Mutations in a nanobody against a bacterial glutaredoxin domain-containing protein

The starting design was a 123-residue nanobody that sat on its target, a bacterial glutaredoxin domain-containing protein, through CDR2 and CDR3. All structures and binding outcomes here were computed predictions, not measurements.

Target sequence: MEEYLMVKNITIFTTKTCAYCPMVKKYLAAKGLGYDEVNLDEEPHRQQEALAISGALTVPVTVVTKHDDSQEVVVGYNLAKLAPAVS

Starting nanobody, numbered sequentially: EVKLVESGGGLVQPGGSLRLSCAASGGTFSYYAMGWYRQTPGKQRDLVADITSEGITRYGDSVKGRFTISRDNTKNTVYLQMNSLKPEDTAVYYCARAPGGWFDDDDDAYAYWGQGTQVTVSS

The predicted pose of the binder on its target:
């Protein structure tokens, strides 16, 4: 695996009532991947950041940062996009 | 407890404008996302517009560009400015408060609703 493609950091944007957010977290945990959670109900000042990164008005939003600082942004519970992003 | 009171509905001609208001009491208004829904007889409530605690807005496709949601946290009030009204906008309009500060994807998650205000658009 080339170093620049390796996962450096994962951030997931969530809310308290987000039905699909636990499913993304379970997937990442099953892969042994750590992540930072940003709950937009608890940290409302980060709502604009979530919108700017994803262009989306929904959660979950998973941001995978690679060692070359490139980012893969996955909106929703979408394993077709999430699995390659964290591989 | 939490009480939401809508006002500003009425009868208007096509192409006209109305401004709906929703005064909220009970709890800290600024923590919550607020929304407007509408319902015609025999149909489910449809999202018209909602606004997060930080002022990010979302609109239903049929009203985008014509309606504007806003909030005034000093008055605990959310507004719906409705321009270029069409007969299809005829409905009962309900104000609702989300359980948190972000948009809610679950239609049943809104815990608090107003009594509704009638908007009728006819020539």
């Amino acid at each position: 695996m080339e170093e620049y493609l390796m996962v450096k950091n994962i951030t997931i944007f969530t809310t308290k009532t987000c039905a699909y957010c636990p499913m993304v977290k379970k997937y990442l945990a099953a892969k042994g991947l750590g992540y930072d959670e940003v709950n937009l109900d608890e940290e409302p000042h980060r709502q604009q950041e979530a919108l700017a990164i994803s262009g989306a008005l929904t959660v979950p939003v998973t941001v995978v940062t690679k060692h070359d600082d490139s980012q893969e942004v996955v909106v929703g519970y979408n394993l077709a996009k999430l699995a390659p992003a964290v591989s | 407890e939490v009480k939401l009171v809508e006002s500003g509905g009425g009868l208007v001609q096509p192409g006209g404008s109305l401004r709906l208001s929703c005064a909220a009491s009970g709890g800290t208004f600024s923590y919550y996302a607020m929304g407007w829904y509408r319902q015609t007889p025999g149909k489910q409530r449809d999202l018209v517009a909602d606004i997060t605690s930080e002022g990010i807005t979302r609109y239903g496709d049929s009203v985008k560009g014509r309606f504007t949601i806003s909030r005034d946290n000093t008055k605990n009030t959310v507004y719906l400015q409705m321009n270029s009204l069409k007969p299809e906008d005829t409905a009962v309009y309900y104000c609702a408060r989300a359980p948190g500060g972000w948009f809610d994807d679950d239609d049943d998650a809104y815990a608090y609703w107003g009594q509704g205000t009638q908007v009728t658009v006819s020539s």

In CDR2, T52 and S53 hydrogen-bonded to Q47 on a target helix, while E54, I56 and R58 lay against that helix and nearby loops. In CDR3, W102 nestled among target T15, L40, Q47 and L57, and F103 also leaned on L57. The backbones of binder G101 and W102 hydrogen-bonded to target D41, and binder P99 and D104 met target T17. Each trial mutated the baseline, the best design so far.

In trial 1, the W102Y mutant looked like a step backward in predicted binding. It could not be placed reliably on the target, suggesting that tyrosine's smaller ring was a poor substitute for the broad indole.

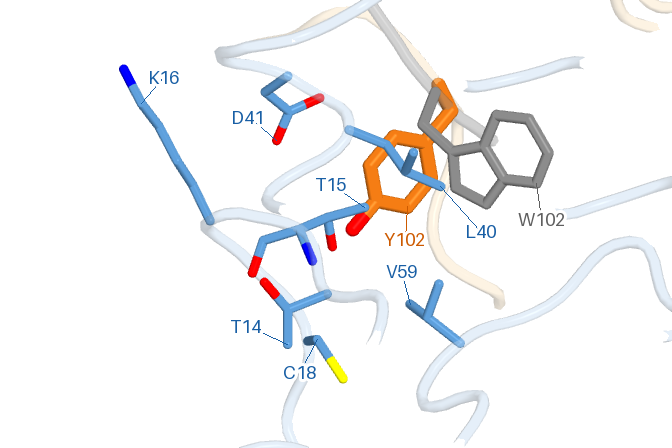
W102Y overlaid on the earlier pose near target T15, L40 and D41, with the old side chain gray, the new one orange and target residues blue. Dashes in these pictures mark polar contacts in a single prediction; the text counts only contacts that most of the models share.

In trial 2, E54I left computed affinity about the same and was not kept. Isoleucine rested against target P44 and Q47 as glutamate had, so the charge seemed dispensable.

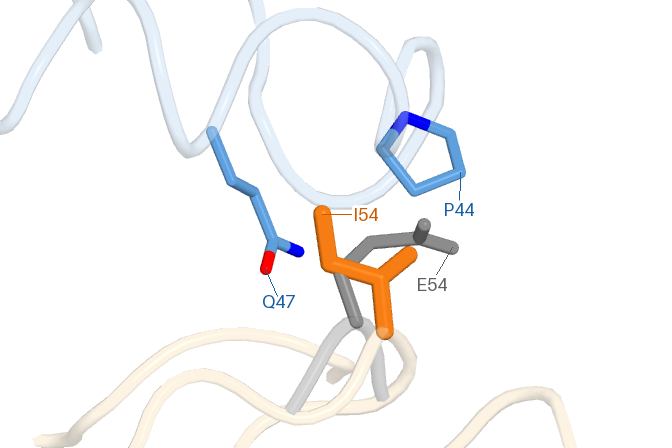
E54I beside target P44 and Q47.

In trial 3, predicted binding after W102Y and D105I was worse than the baseline's. Binder D105 had only grazed target T58 and V59, and the double mutant had no dependable pose. The tyrosine had already hurt alone, leaving the isoleucine's share unclear.

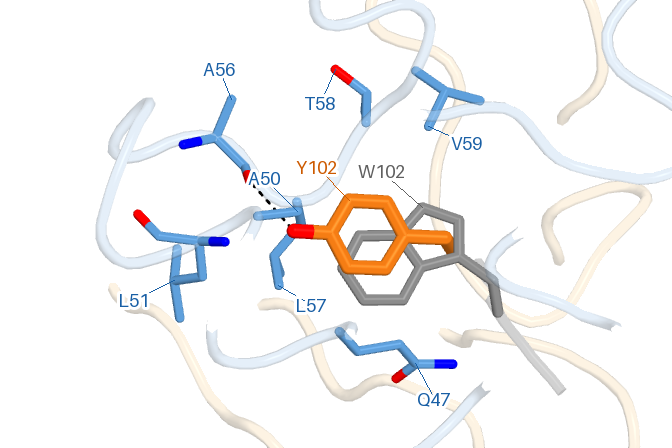
W102Y near target Q47, L51 and L57.

In trial 4, the F103L variant had a weaker modelled hold on the target. Phenylalanine had lain against target L57, and with leucine the binder's placement became uncertain. Greasiness alone may not have replaced the flat aromatic face.

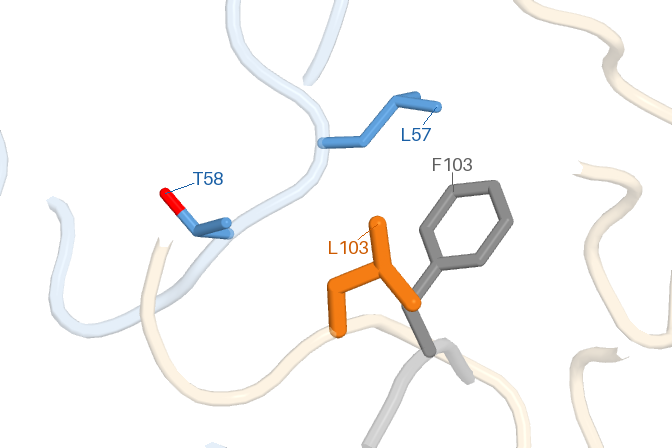
F103L beside target L57 and T58.

In trial 5, D105I alone looked like a setback in the prediction. No convincing pose emerged, which the aspartate's marginal contacts did not explain.

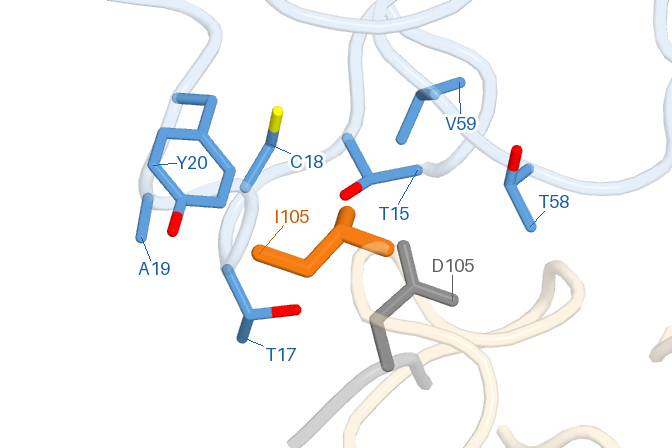
D105I near target T17, Y20, T58 and V59.

In trial 6, G101S raised computed affinity greatly and entered the baseline. Glycine had bonded to target D41 and Q47 through its backbone, whereas serine made a side-chain hydrogen bond to D41. A small hydroxyl donor plausibly suited that carboxylate.

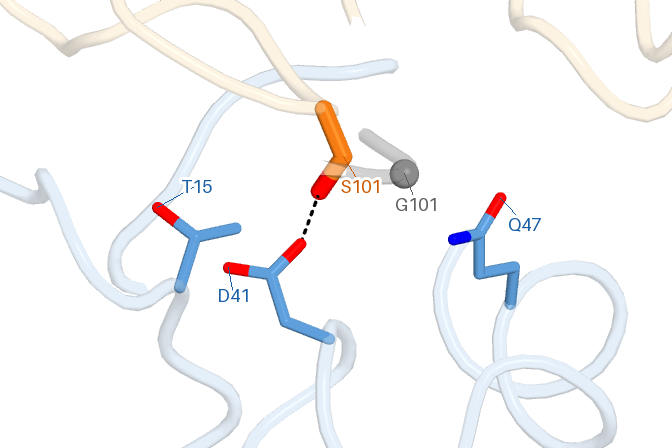
G101S among target T15, D41 and Q47.

In trial 7, predicted binding after D104H was better than the baseline's, and the mutation was kept. The aspartate had by then been hydrogen-bonding to the backbone of target A19. Histidine both bonded to and rested against target T17, so its ring may have added surface while preserving a polar link.

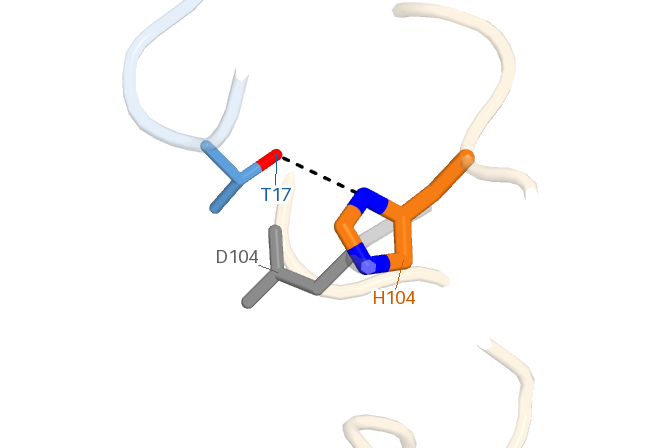
D104H beside target T17, with the old binder overlaid on the new pose.

In trial 8, the variant with W102Y and F103L had a much weaker predicted hold. Tyrosine kept the tryptophan's neighbours and added target T58, and leucine still met target L57, but binder Y31 lost its contact with target D41. The smaller side chains perhaps fitted less snugly, though their effects could not be separated here.

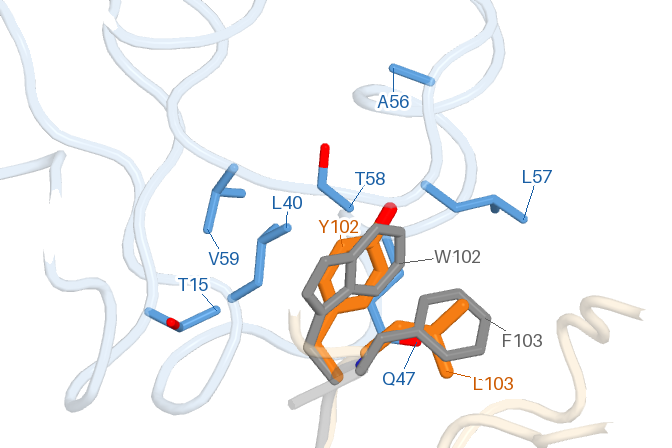
W102Y and F103L among target T15, L40, Q47 and L57.

In trial 9, the mutant carrying I56Y and S101G looked far poorer in silico. Tyrosine touched target Q47, Q48 and L51, as isoleucine had. Glycine gave up the hydrogen bonds serine made in this baseline to target D41, Q47 and the L40 backbone, keeping only its own backbone bonds, although binder W102 and H104 gained bonds to D41. Trial 6 made the reversion a likely cause, but I56Y was never tested alone.

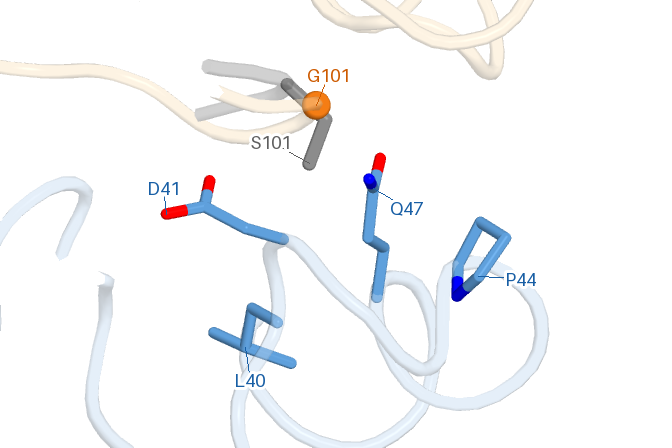
S101G among target L40, D41, P44 and Q47.

In trial 10, W102Y, now alongside S101 and H104, sharply lowered computed affinity. Tryptophan had lain among target T15, L40, Q47, L57 and V59, and tyrosine again yielded no trustworthy pose. The gains nearby had apparently not made the indole expendable.

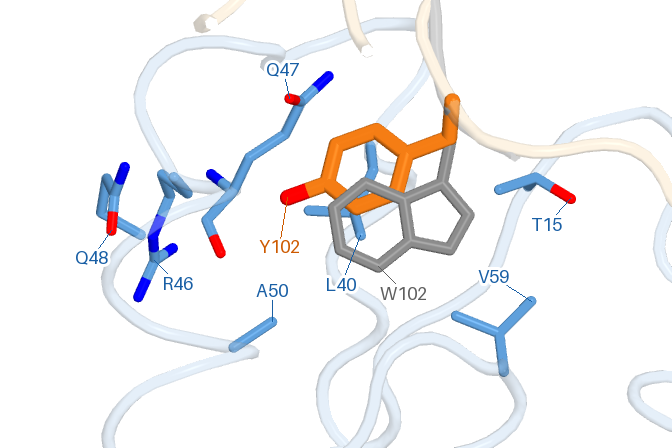
W102Y overlaid on the earlier pose near target T15, L40, Q47 and V59.

In trial 11, predicted binding after T52V fell below the baseline's. Valine, similar in shape but lacking the hydroxyl, touched target Q47 without hydrogen-bonding to it. That loss seemed to outweigh new bonds from the binder's E54 backbone to target Q47 and from binder W102 to the target's L57 backbone.

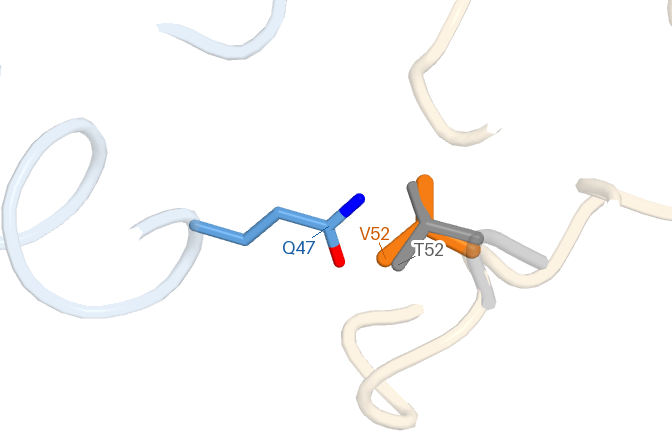
T52V beside target Q47.

In trial 12, D105I on the updated baseline gave a far weaker modelled hold. Neither residue touched the target consistently, so contacts offered no explanation. Aspartate may have supported the shape of CDR3.

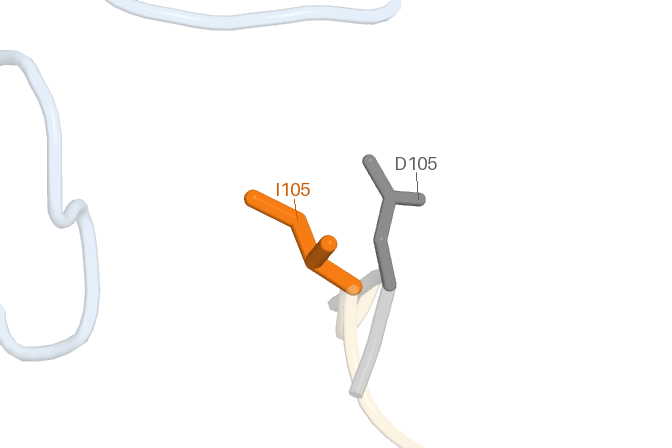
D105I, with no target residue close enough to draw.

In trial 13, the mutant with T52Q and I56L looked like a large step backward in predicted binding. The original pair had hydrogen-bonded to target Q47 and covered its helix, while the variant could not be positioned with confidence. Glutamine's length or leucine's different branching could have spoiled the fit.

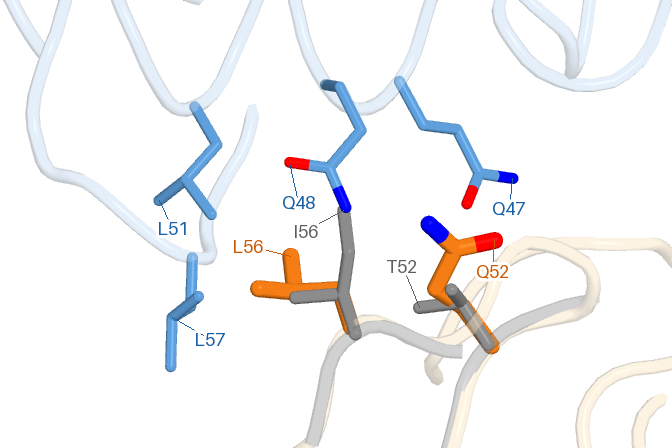
T52Q and I56L overlaid on the earlier pose near target Q47, Q48, L51 and L57.

In trial 14, R58L greatly reduced affinity in silico. Leucine met target L57 as arginine had, and binder W102 gained a bond to that residue's backbone, but binder H104 no longer rested against target T17. These small shifts did not readily explain so large a drop.

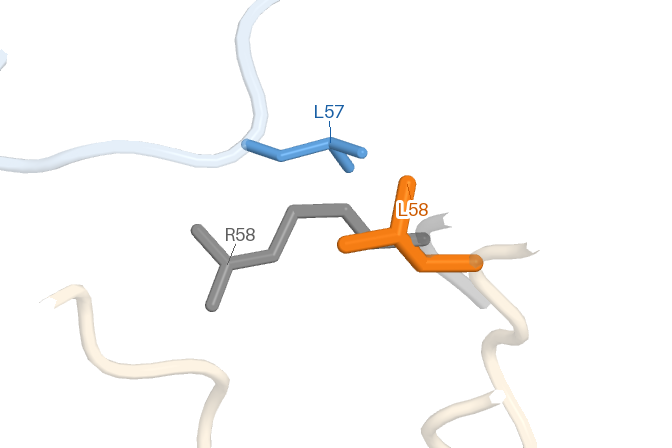
R58L beside target L57.

In trial 15, predicted binding after T28D and A111D surpassed the baseline's, and both were kept. Neither position, in CDR1 and CDR3 respectively, made lasting target contact before or after. Binder W102 and H104 gained hydrogen bonds to target D41, and H104 reached target T15, while binder S101 lost its side-chain bond to D41 and W102 left target V59. The benefit was presumably indirect and could not be assigned to either mutation.

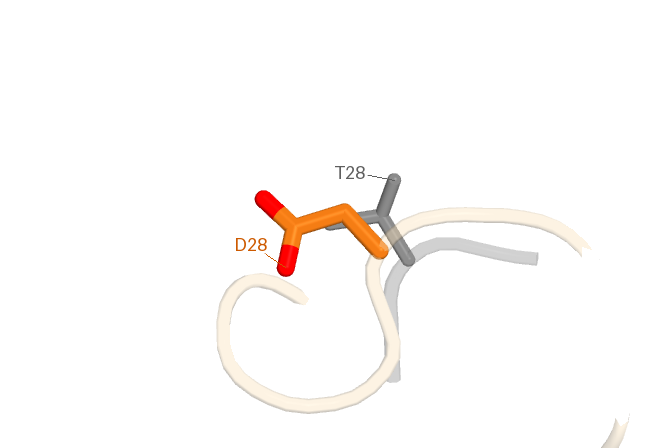
T28D, with no target residue near enough to show.

In trial 16, the Y31H variant's predicted hold was much weaker. This CDR1 tyrosine had lain against target D41 and hydrogen-bonded to its backbone, whereas the shorter histidine made no stable contact. Binder H104 also lost target T15 and D41, and binder S101 lost target P44, suggesting that tyrosine helped seat CDR3.

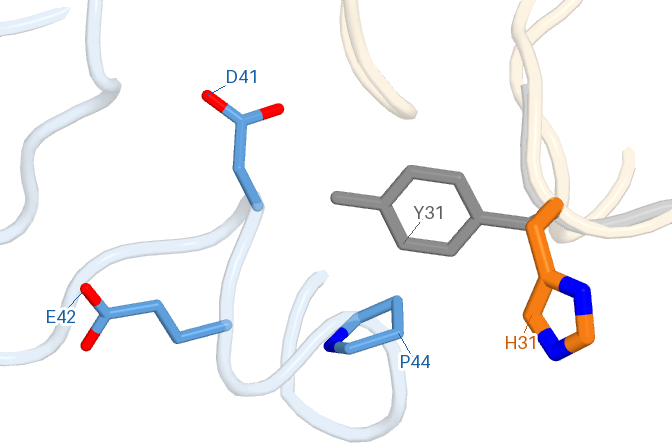
Y31H near target D41, E42 and P44.

In trial 17, the mutant with E54L and R58I looked like a major computed loss. The old residues had touched target Q47 and L57 respectively, and the variant had no reliable pose. Since E54I had been tolerated and R58L had not, losing arginine was the likelier cause, though unproven.

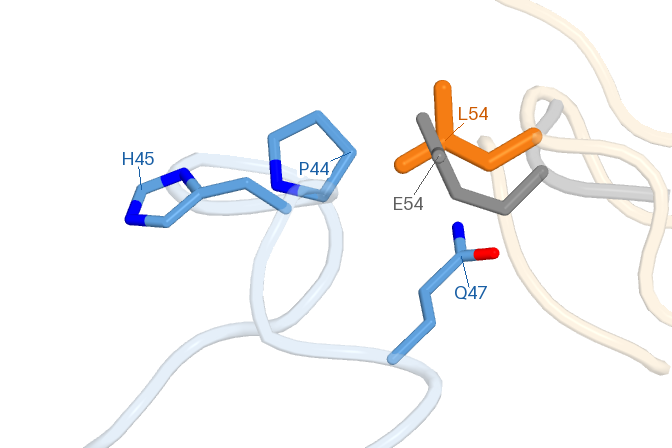
E54L near target P44, H45 and Q47.

In trial 18, S101D lowered predicted affinity steeply. Serine had hydrogen-bonded to target L40, D41 and Q47 and touched P44, and with aspartate no credible placement was found. A larger, negative side chain unable to donate a hydrogen bond probably sat badly beside target D41.

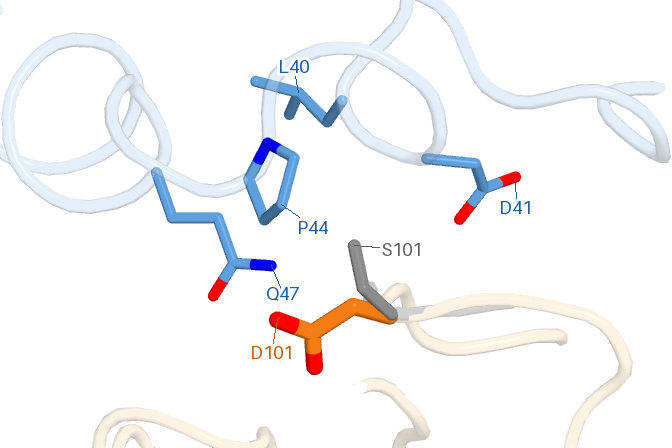
S101D overlaid on the earlier pose among target L40, D41, P44 and Q47.

The best design came from trial 15. It carried T28D, G101S, D104H and A111D, and was predicted to bind far better than the start, with a confidently modelled interface.

Final sequence: EVKLVESGGGLVQPGGSLRLSCAASGGDFSYYAMGWYRQTPGKQRDLVADITSEGITRYGDSVKGRFTISRDNTKNTVYLQMNSLKPEDTAVYYCARAPGSWFHDDDDAYDYWGQGTQVTVSS

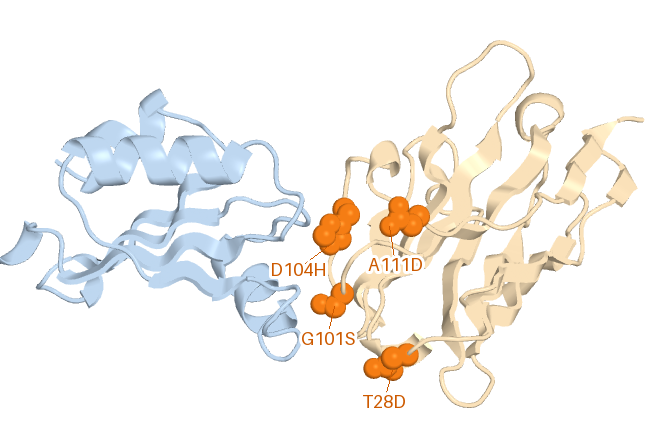
The final complex, with the target pale blue, the binder pale orange and the side chains changed by T28D, G101S, D104H and A111D as orange spheres.

Overall, the predictions favored a binder that offered hydrogen bonds to target D41 and Q47 and large side chains around target L57. In the binder's CDR3, that meant a small hydroxyl at 101, tryptophan at 102, phenylalanine at 103 and histidine at 104, supported by tyrosine at 31 in CDR1. In CDR2, they favored threonine's hydroxyl at 52 and arginine at 58. Binder S53 and I56 also met the target helix but were not tested individually, and position 54 tolerated isoleucine. Away from the interface, aspartates at 28 and 111 helped as a pair. The changes to avoid were smaller side chains at 31, 102 and 103, a negative charge at 101, and aliphatic replacements for T52, R58 or D105.